# Side-chain swaps in a nanobody against a Tat pathway signal protein

The target is a Tat pathway signal protein from Acetobacteraceae, possibly a single domain of it.

Target sequence: MTAAMRDDRHRSASRRPWSGVILGAGLAAALAGAARAEAPPPLQLELNRLEPMAGTAEGCRIWLVLGNDAEGAAPVGTLRLDLVMFGTDGQVARRAAVELGPVGAGRTVVRLFDLAGLACDRLGRMLVNDVLACKVGGQDQPDCAERLRPASRTGIRFGL

Starting nanobody, numbered sequentially: QVQLQESGGGLVQPGGSLRLSCAASGSTSDILRRGWYRQDPGKGRELVALIYVGEFIYYAGSVKGRFTISRDNAKNTVYLEMSSLKPEDTAVYYCNAARMLDADSVKKFWGQGTQVTVSS

The structures are computed rather than measured, so read every effect on binding as a prediction.

## Round 1: M100->I

Binder M100, in CDR3, rests against target W63 and V110. The effect of M100->I on binding: probable impairment. No reliable pose emerges; perhaps branched isoleucine fits less easily than flexible methionine. The starting design remains the running best.

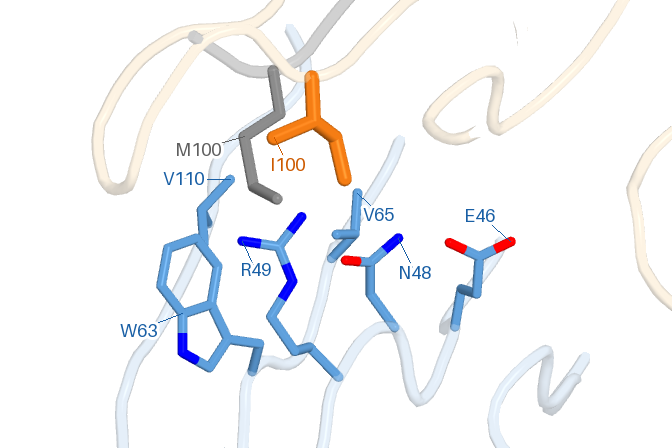
M100->I near target W63, V65 and V110, with the old side chain gray, the new one orange and target residues blue. Each close-up shows one of several predicted models, with close polar atoms joined by dashes; the text goes by what most predictions agree on, which may be fewer bonds.

## Round 2: Y52->M/V53->S/F56->Y

In CDR2, Y52 touches target Q44, V53 meets target E46 and R153, and F56 lies against target P42 and R149. Assuming the binder acquires all three swaps, the complex is expected to be more stable. This becomes the running best.

M52 covers target P42 and Q44. S53 hydrogen-bonds to target E46 and, through backbone, to Q44. Y56 keeps target R149 and hydrogen-bonds to the backbone of P150, while binder R33 gains a bond to target T108. The new hydroxyls plausibly suit these polar strands, but no single swap can take the credit.

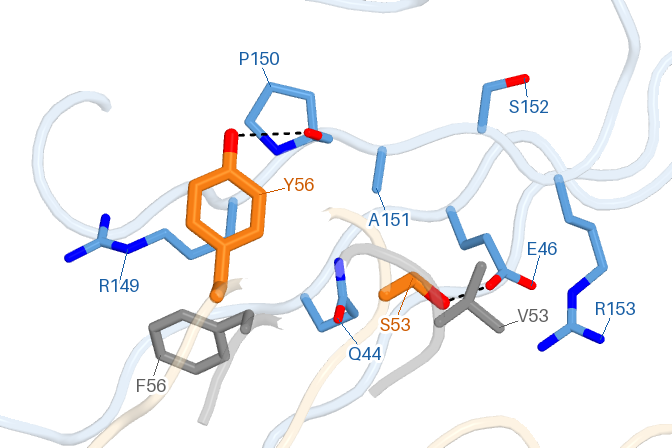
V53->S and F56->Y with target Q44, E46, R149 and P150.

## Round 3: L32->V

CDR1 residue L32 only grazes target E46, N48, V65, T108 and R153. Summed up briefly, the prediction for L32->V is far worse. The variant cannot be placed reliably and is dropped. Leucine's reach may matter more than its faint contacts suggest.

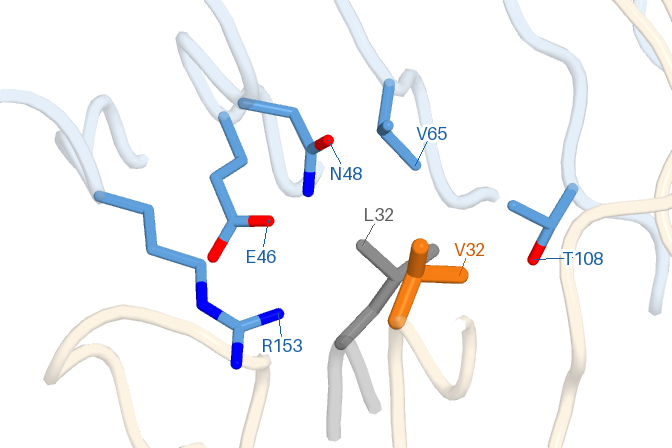
L32->V among target E46, N48, V65, T108 and R153.

## Round 4: M100->I

Binder M100 now touches target N48 as well as W63 and V110. M100->I in this setting: probable severe impairment. The binding geometry is uncertain, though branching near the backbone may again be the obstacle. M100 stays.

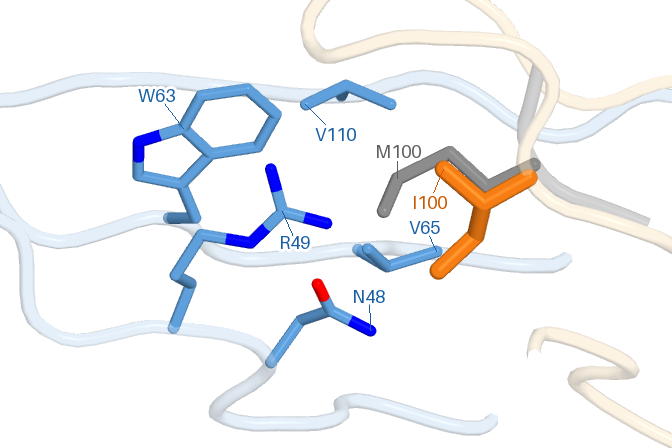
M100->I overlaid on the earlier pose, near target N48, W63 and V110.

## Round 5: K108->N

CDR3 residue K108 hydrogen-bonds to the backbone of target G106. With K108->N, the complex is predicted to be much less stable. No convincing pose results, and K108 is kept. Asparagine is probably too short for that bond, and it lacks the positive charge.

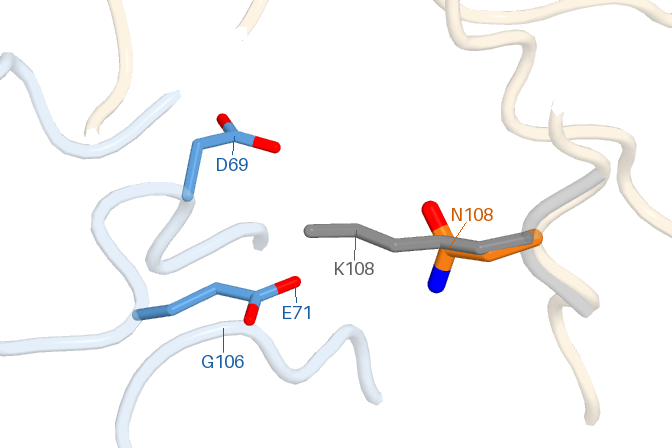
K108->N overlaid on the earlier pose, near target D69, E71 and G106.

## Round 6: L32->E

Binder L32 brushes a patch that includes target V65 and E46. In short, L32->E is computed to be far worse. It yields no dependable pose and is discarded. A carboxylate could be unwelcome between a hydrophobic residue and another acid.

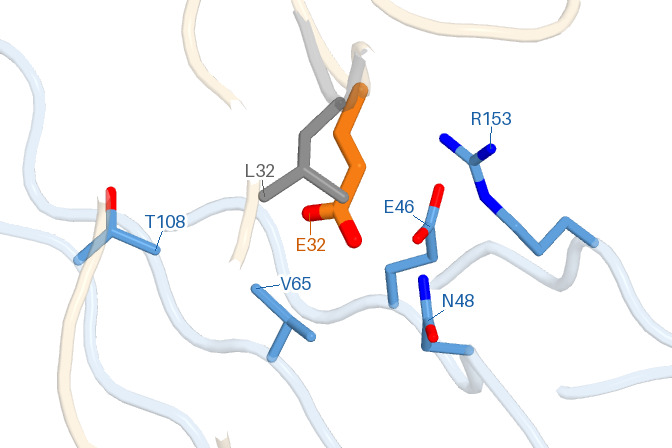
L32->E overlaid on the earlier pose, near target E46, N48 and V65.

## Round 7: L32->V/D104->A/V106->T

Binder L32 skims the same patch; in CDR3, D104 has no steady partner and V106 leans on target T108. Their combined swap: probable severe impairment. The pose is unresolved, and none is carried forward. L32->V could account for the loss, given round 3, so the other two cannot be judged here.

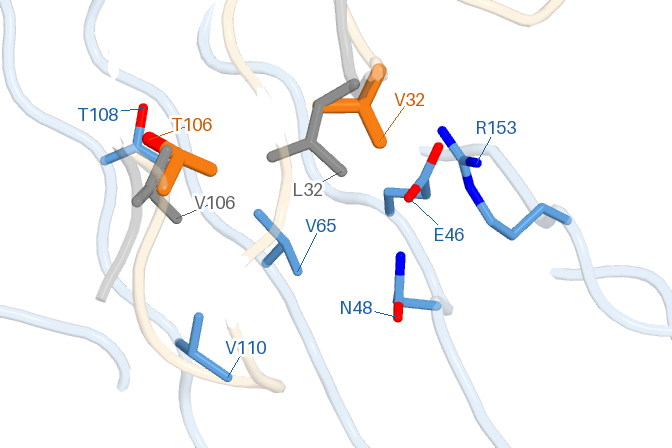
L32->V and V106->T overlaid on the earlier pose, near target V65, T108 and V110.

## Round 8: I31->M

CDR1 residue I31 makes a backbone hydrogen bond to target R153. Should the binder take I31->M, the complex is expected to be much less stable. There is no trustworthy pose, and I31 stays. A backbone bond does not explain a side-chain preference, though isoleucine might help shape the loop.

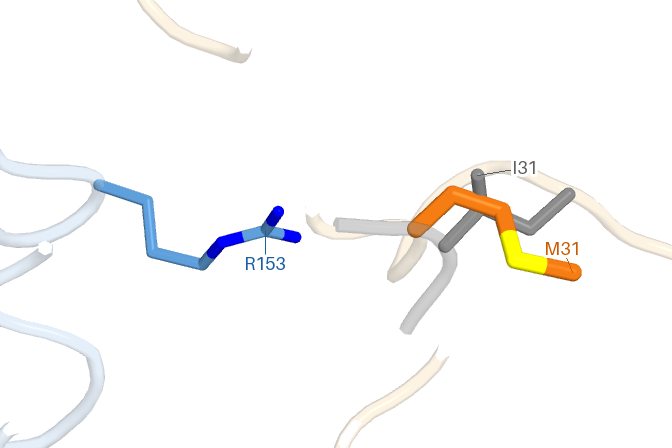
I31->M overlaid on the earlier pose, beside target R153.

## Round 9: M52->Q

Binder M52 lies across target P42 and Q44. The short verdict on M52->Q is far worse predicted binding. The variant finds no clear placement and is set aside. Glutamine is similar in length but polar, which suggests that methionine's nonpolar surface matters.

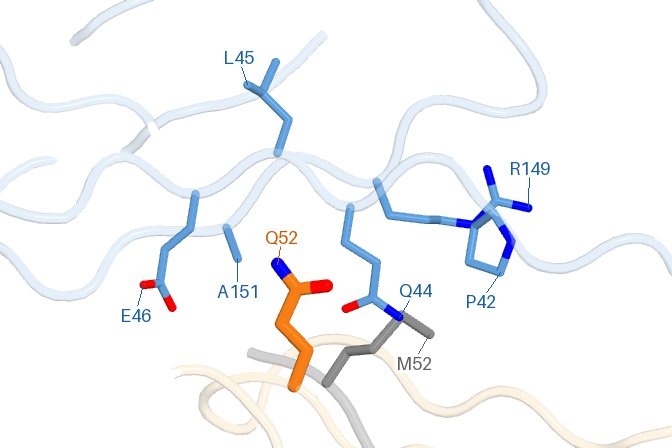
M52->Q near target P42, Q44 and R149.

## Round 10: D104->A

Binder D104 holds no lasting contact with the target. D104->A on its own: probable improvement. It joins the running best.

A104 settles against target W63 and V110, although the salt bridge from binder D30 to target R49 drops out. Removing a charge likely lets CDR3 approach this hydrophobic patch more easily. In round 7, the accompanying swaps apparently masked the benefit.

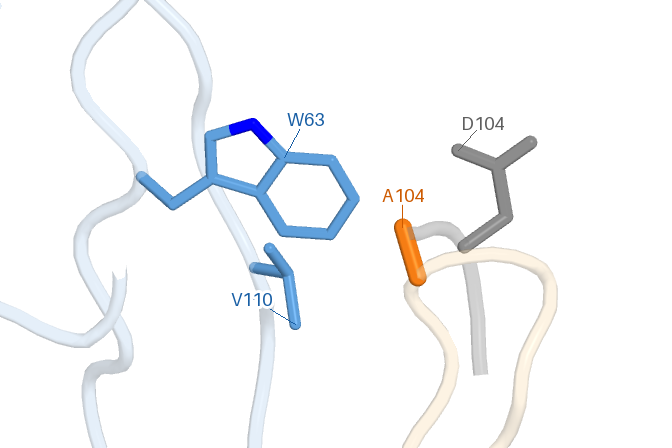
D104->A beside target W63 and V110.

## Round 11: M100->I

With A104 present, binder M100 rests only on target N48. Assuming the binder gains M100->I, the modelled complex is less stable, so M100 stays.

I100 reaches target W63 and V110, and binder L32 and R33 gain hydrogen bonds to target Q44. However, binder S53 loses its backbone bond to that residue. Isoleucine may shift the binder at CDR2's expense.

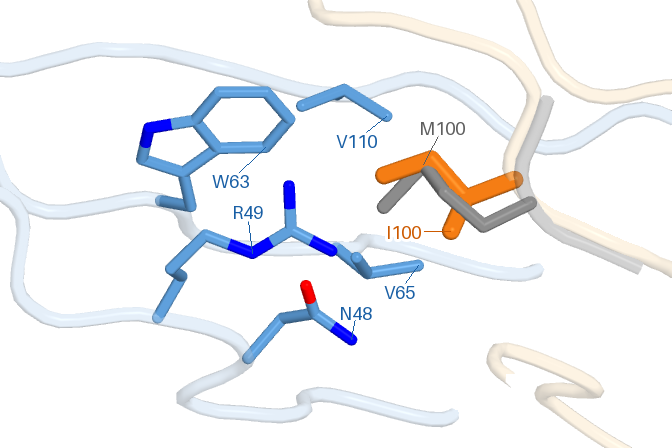
M100->I near target N48, W63 and V110.

## Round 12: A98->V

A98, at the base of CDR3, has no consistent target contact. In a word, the prediction for A98->V is better, and it enters the running best.

V98 just grazes target T108, while binder L32 now sits against target V65. The extra bulk may work indirectly, by bracing the neighbouring loops.

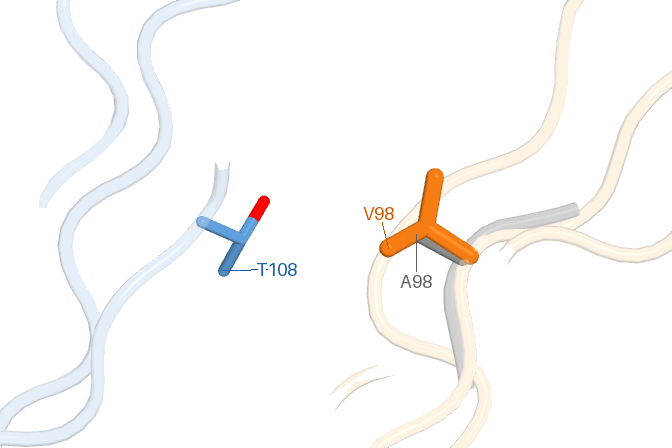
A98->V beside target T108.

## Round 13: L32->V

Binder L32 starts this round in contact with target V65. L32->V in this background: probable severe impairment. Again no credible pose appears, and L32 stays. Valine presumably falls short of the surface that leucine reaches.

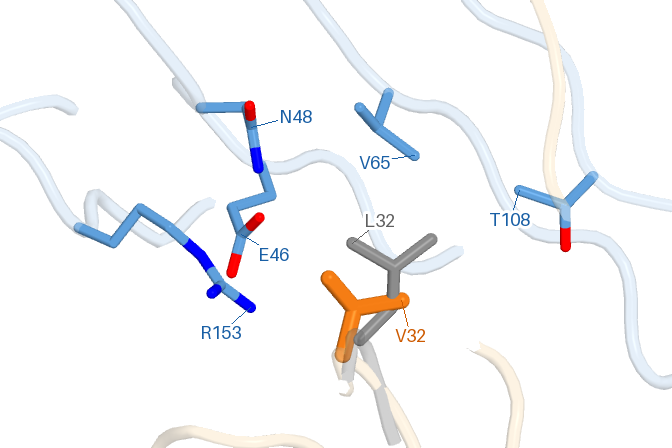
L32->V overlaid on the earlier pose, near target N48, V65 and T108.

## Round 14: M100->I/S105->R/K108->R

In CDR3, M100 touches target N48, W63 and V110, S105 has no regular partner, and K108 bonds to the backbone of target G106. With all three swaps, the complex is expected to be less stable. The running best is unchanged.

I100 moves to target V65, and R105 finds no steady contact. R108 keeps lysine's bond and adds a salt bridge to target D69. Binder S53 again loses its backbone bond to target Q44, making M100->I the likeliest cause, though this round does not isolate it.

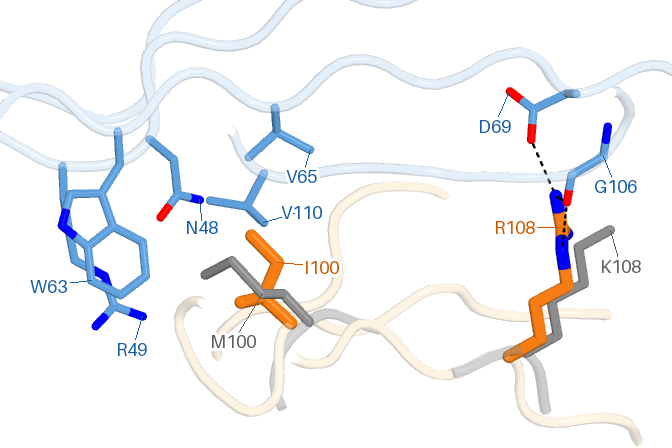
M100->I and K108->R with target W63, V65, D69 and G106.

## Round 15: K108->R

Binder K108 donates its hydrogen bond to the backbone of target G106. One word for the predicted effect of K108->R: neutral. K108 is retained.

Arginine preserves the bond and pairs with target D69, and CDR2 gains some packing on target R149 and P150. Binder L32, however, leaves target V65. The gains and the loss may roughly cancel.

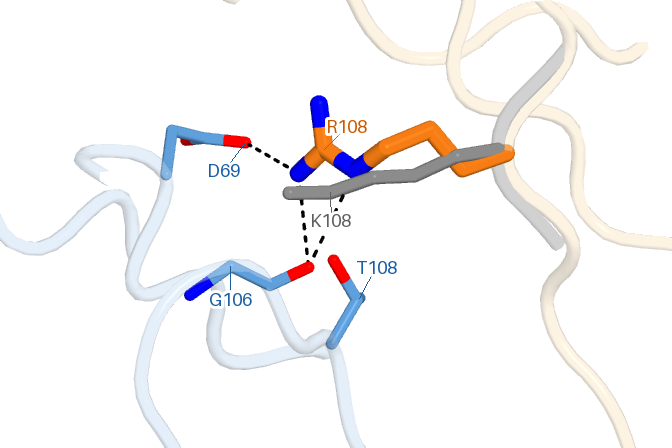
K108->R near target D69, G106 and T108, with the old binder overlaid on the new pose.

## Round 16: M52->F

Binder M52 covers target P42 and Q44. M52->F against this surface: probable severe impairment. M52 stays.

F52 touches the same pair, but binder S53 loses its backbone bond to target Q44 and its packing against E46. Binder M100 also parts from target N48. The rigid ring probably holds CDR2 away from the strand, so hydrophobicity alone seems insufficient.

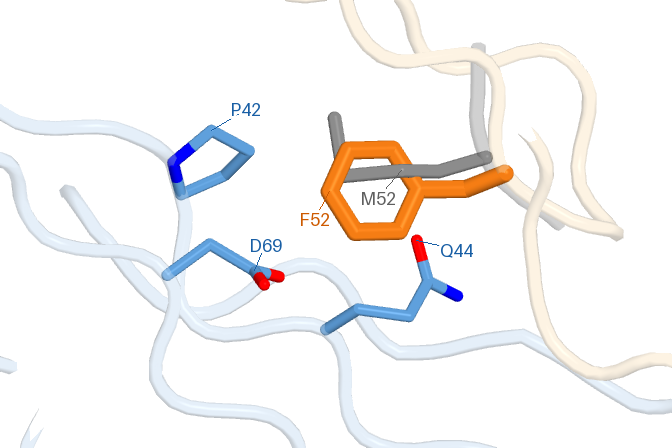
M52->F near target P42, Q44 and D69.

## Round 17: V106->S

Binder V106 leans on target T108. If the binder acquires V106->S, the complex is predicted to be less stable, so V106 stays.

S106 still touches target T108 and adds a hydrogen bond to its backbone. That bond may not repay the cost of desolvating a hydroxyl and giving up valine's nonpolar bulk.

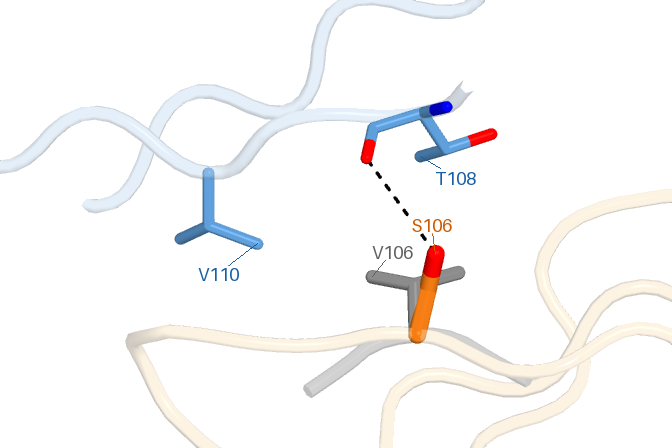
V106->S beside target T108 and V110.

## The overall best design

The best design carries Y52->M/V53->S/F56->Y/A98->V/D104->A. It is predicted to bind far better than the start, with moderate confidence in the modelled interface.

Final sequence: QVQLQESGGGLVQPGGSLRLSCAASGSTSDILRRGWYRQDPGKGRELVALIMSGEYIYYAGSVKGRFTISRDNAKNTVYLEMSSLKPEDTAVYYCNAVRMLDAASVKKFWGQGTQVTVSS

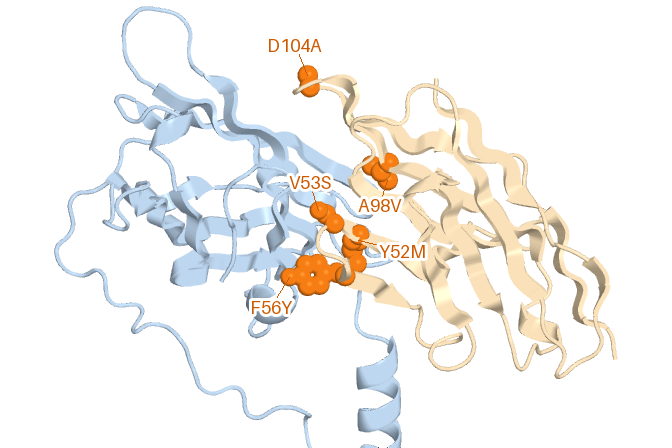
The final complex, with the target pale blue, the binder pale orange and side chains that differ from the start as orange spheres.

## What the predictions favor

In CDR2, the predictions favor flexible, nonpolar M52 over an amide or a phenyl ring, alongside hydroxyl-bearing S53 and Y56. The backbone bond from binder S53 to target Q44 looks worth protecting, since variants seen to lose it fare worse. Binder Y58, never varied, covers target P40 to P42.

In CDR1, they favor keeping I31 and a full-length hydrophobic L32 against target V65. Binder D30 and R33, also never varied, form salt bridges with target R49 and D69 respectively in the final model.

In CDR3, they favor unbranched M100 on target W63 and V110, valines at 98 and 106, and a long positive side chain at 108 reaching target G106. Alanine is preferred to aspartate at 104, perhaps for its lack of charge, as its contacts do not persist in the final model.

The swaps to avoid are methionine at binder position 31, valine or glutamate at 32, glutamine or phenylalanine at 52, isoleucine at 100, serine at 106 and asparagine at 108. An added hydrogen bond or salt bridge does not by itself improve predicted binding.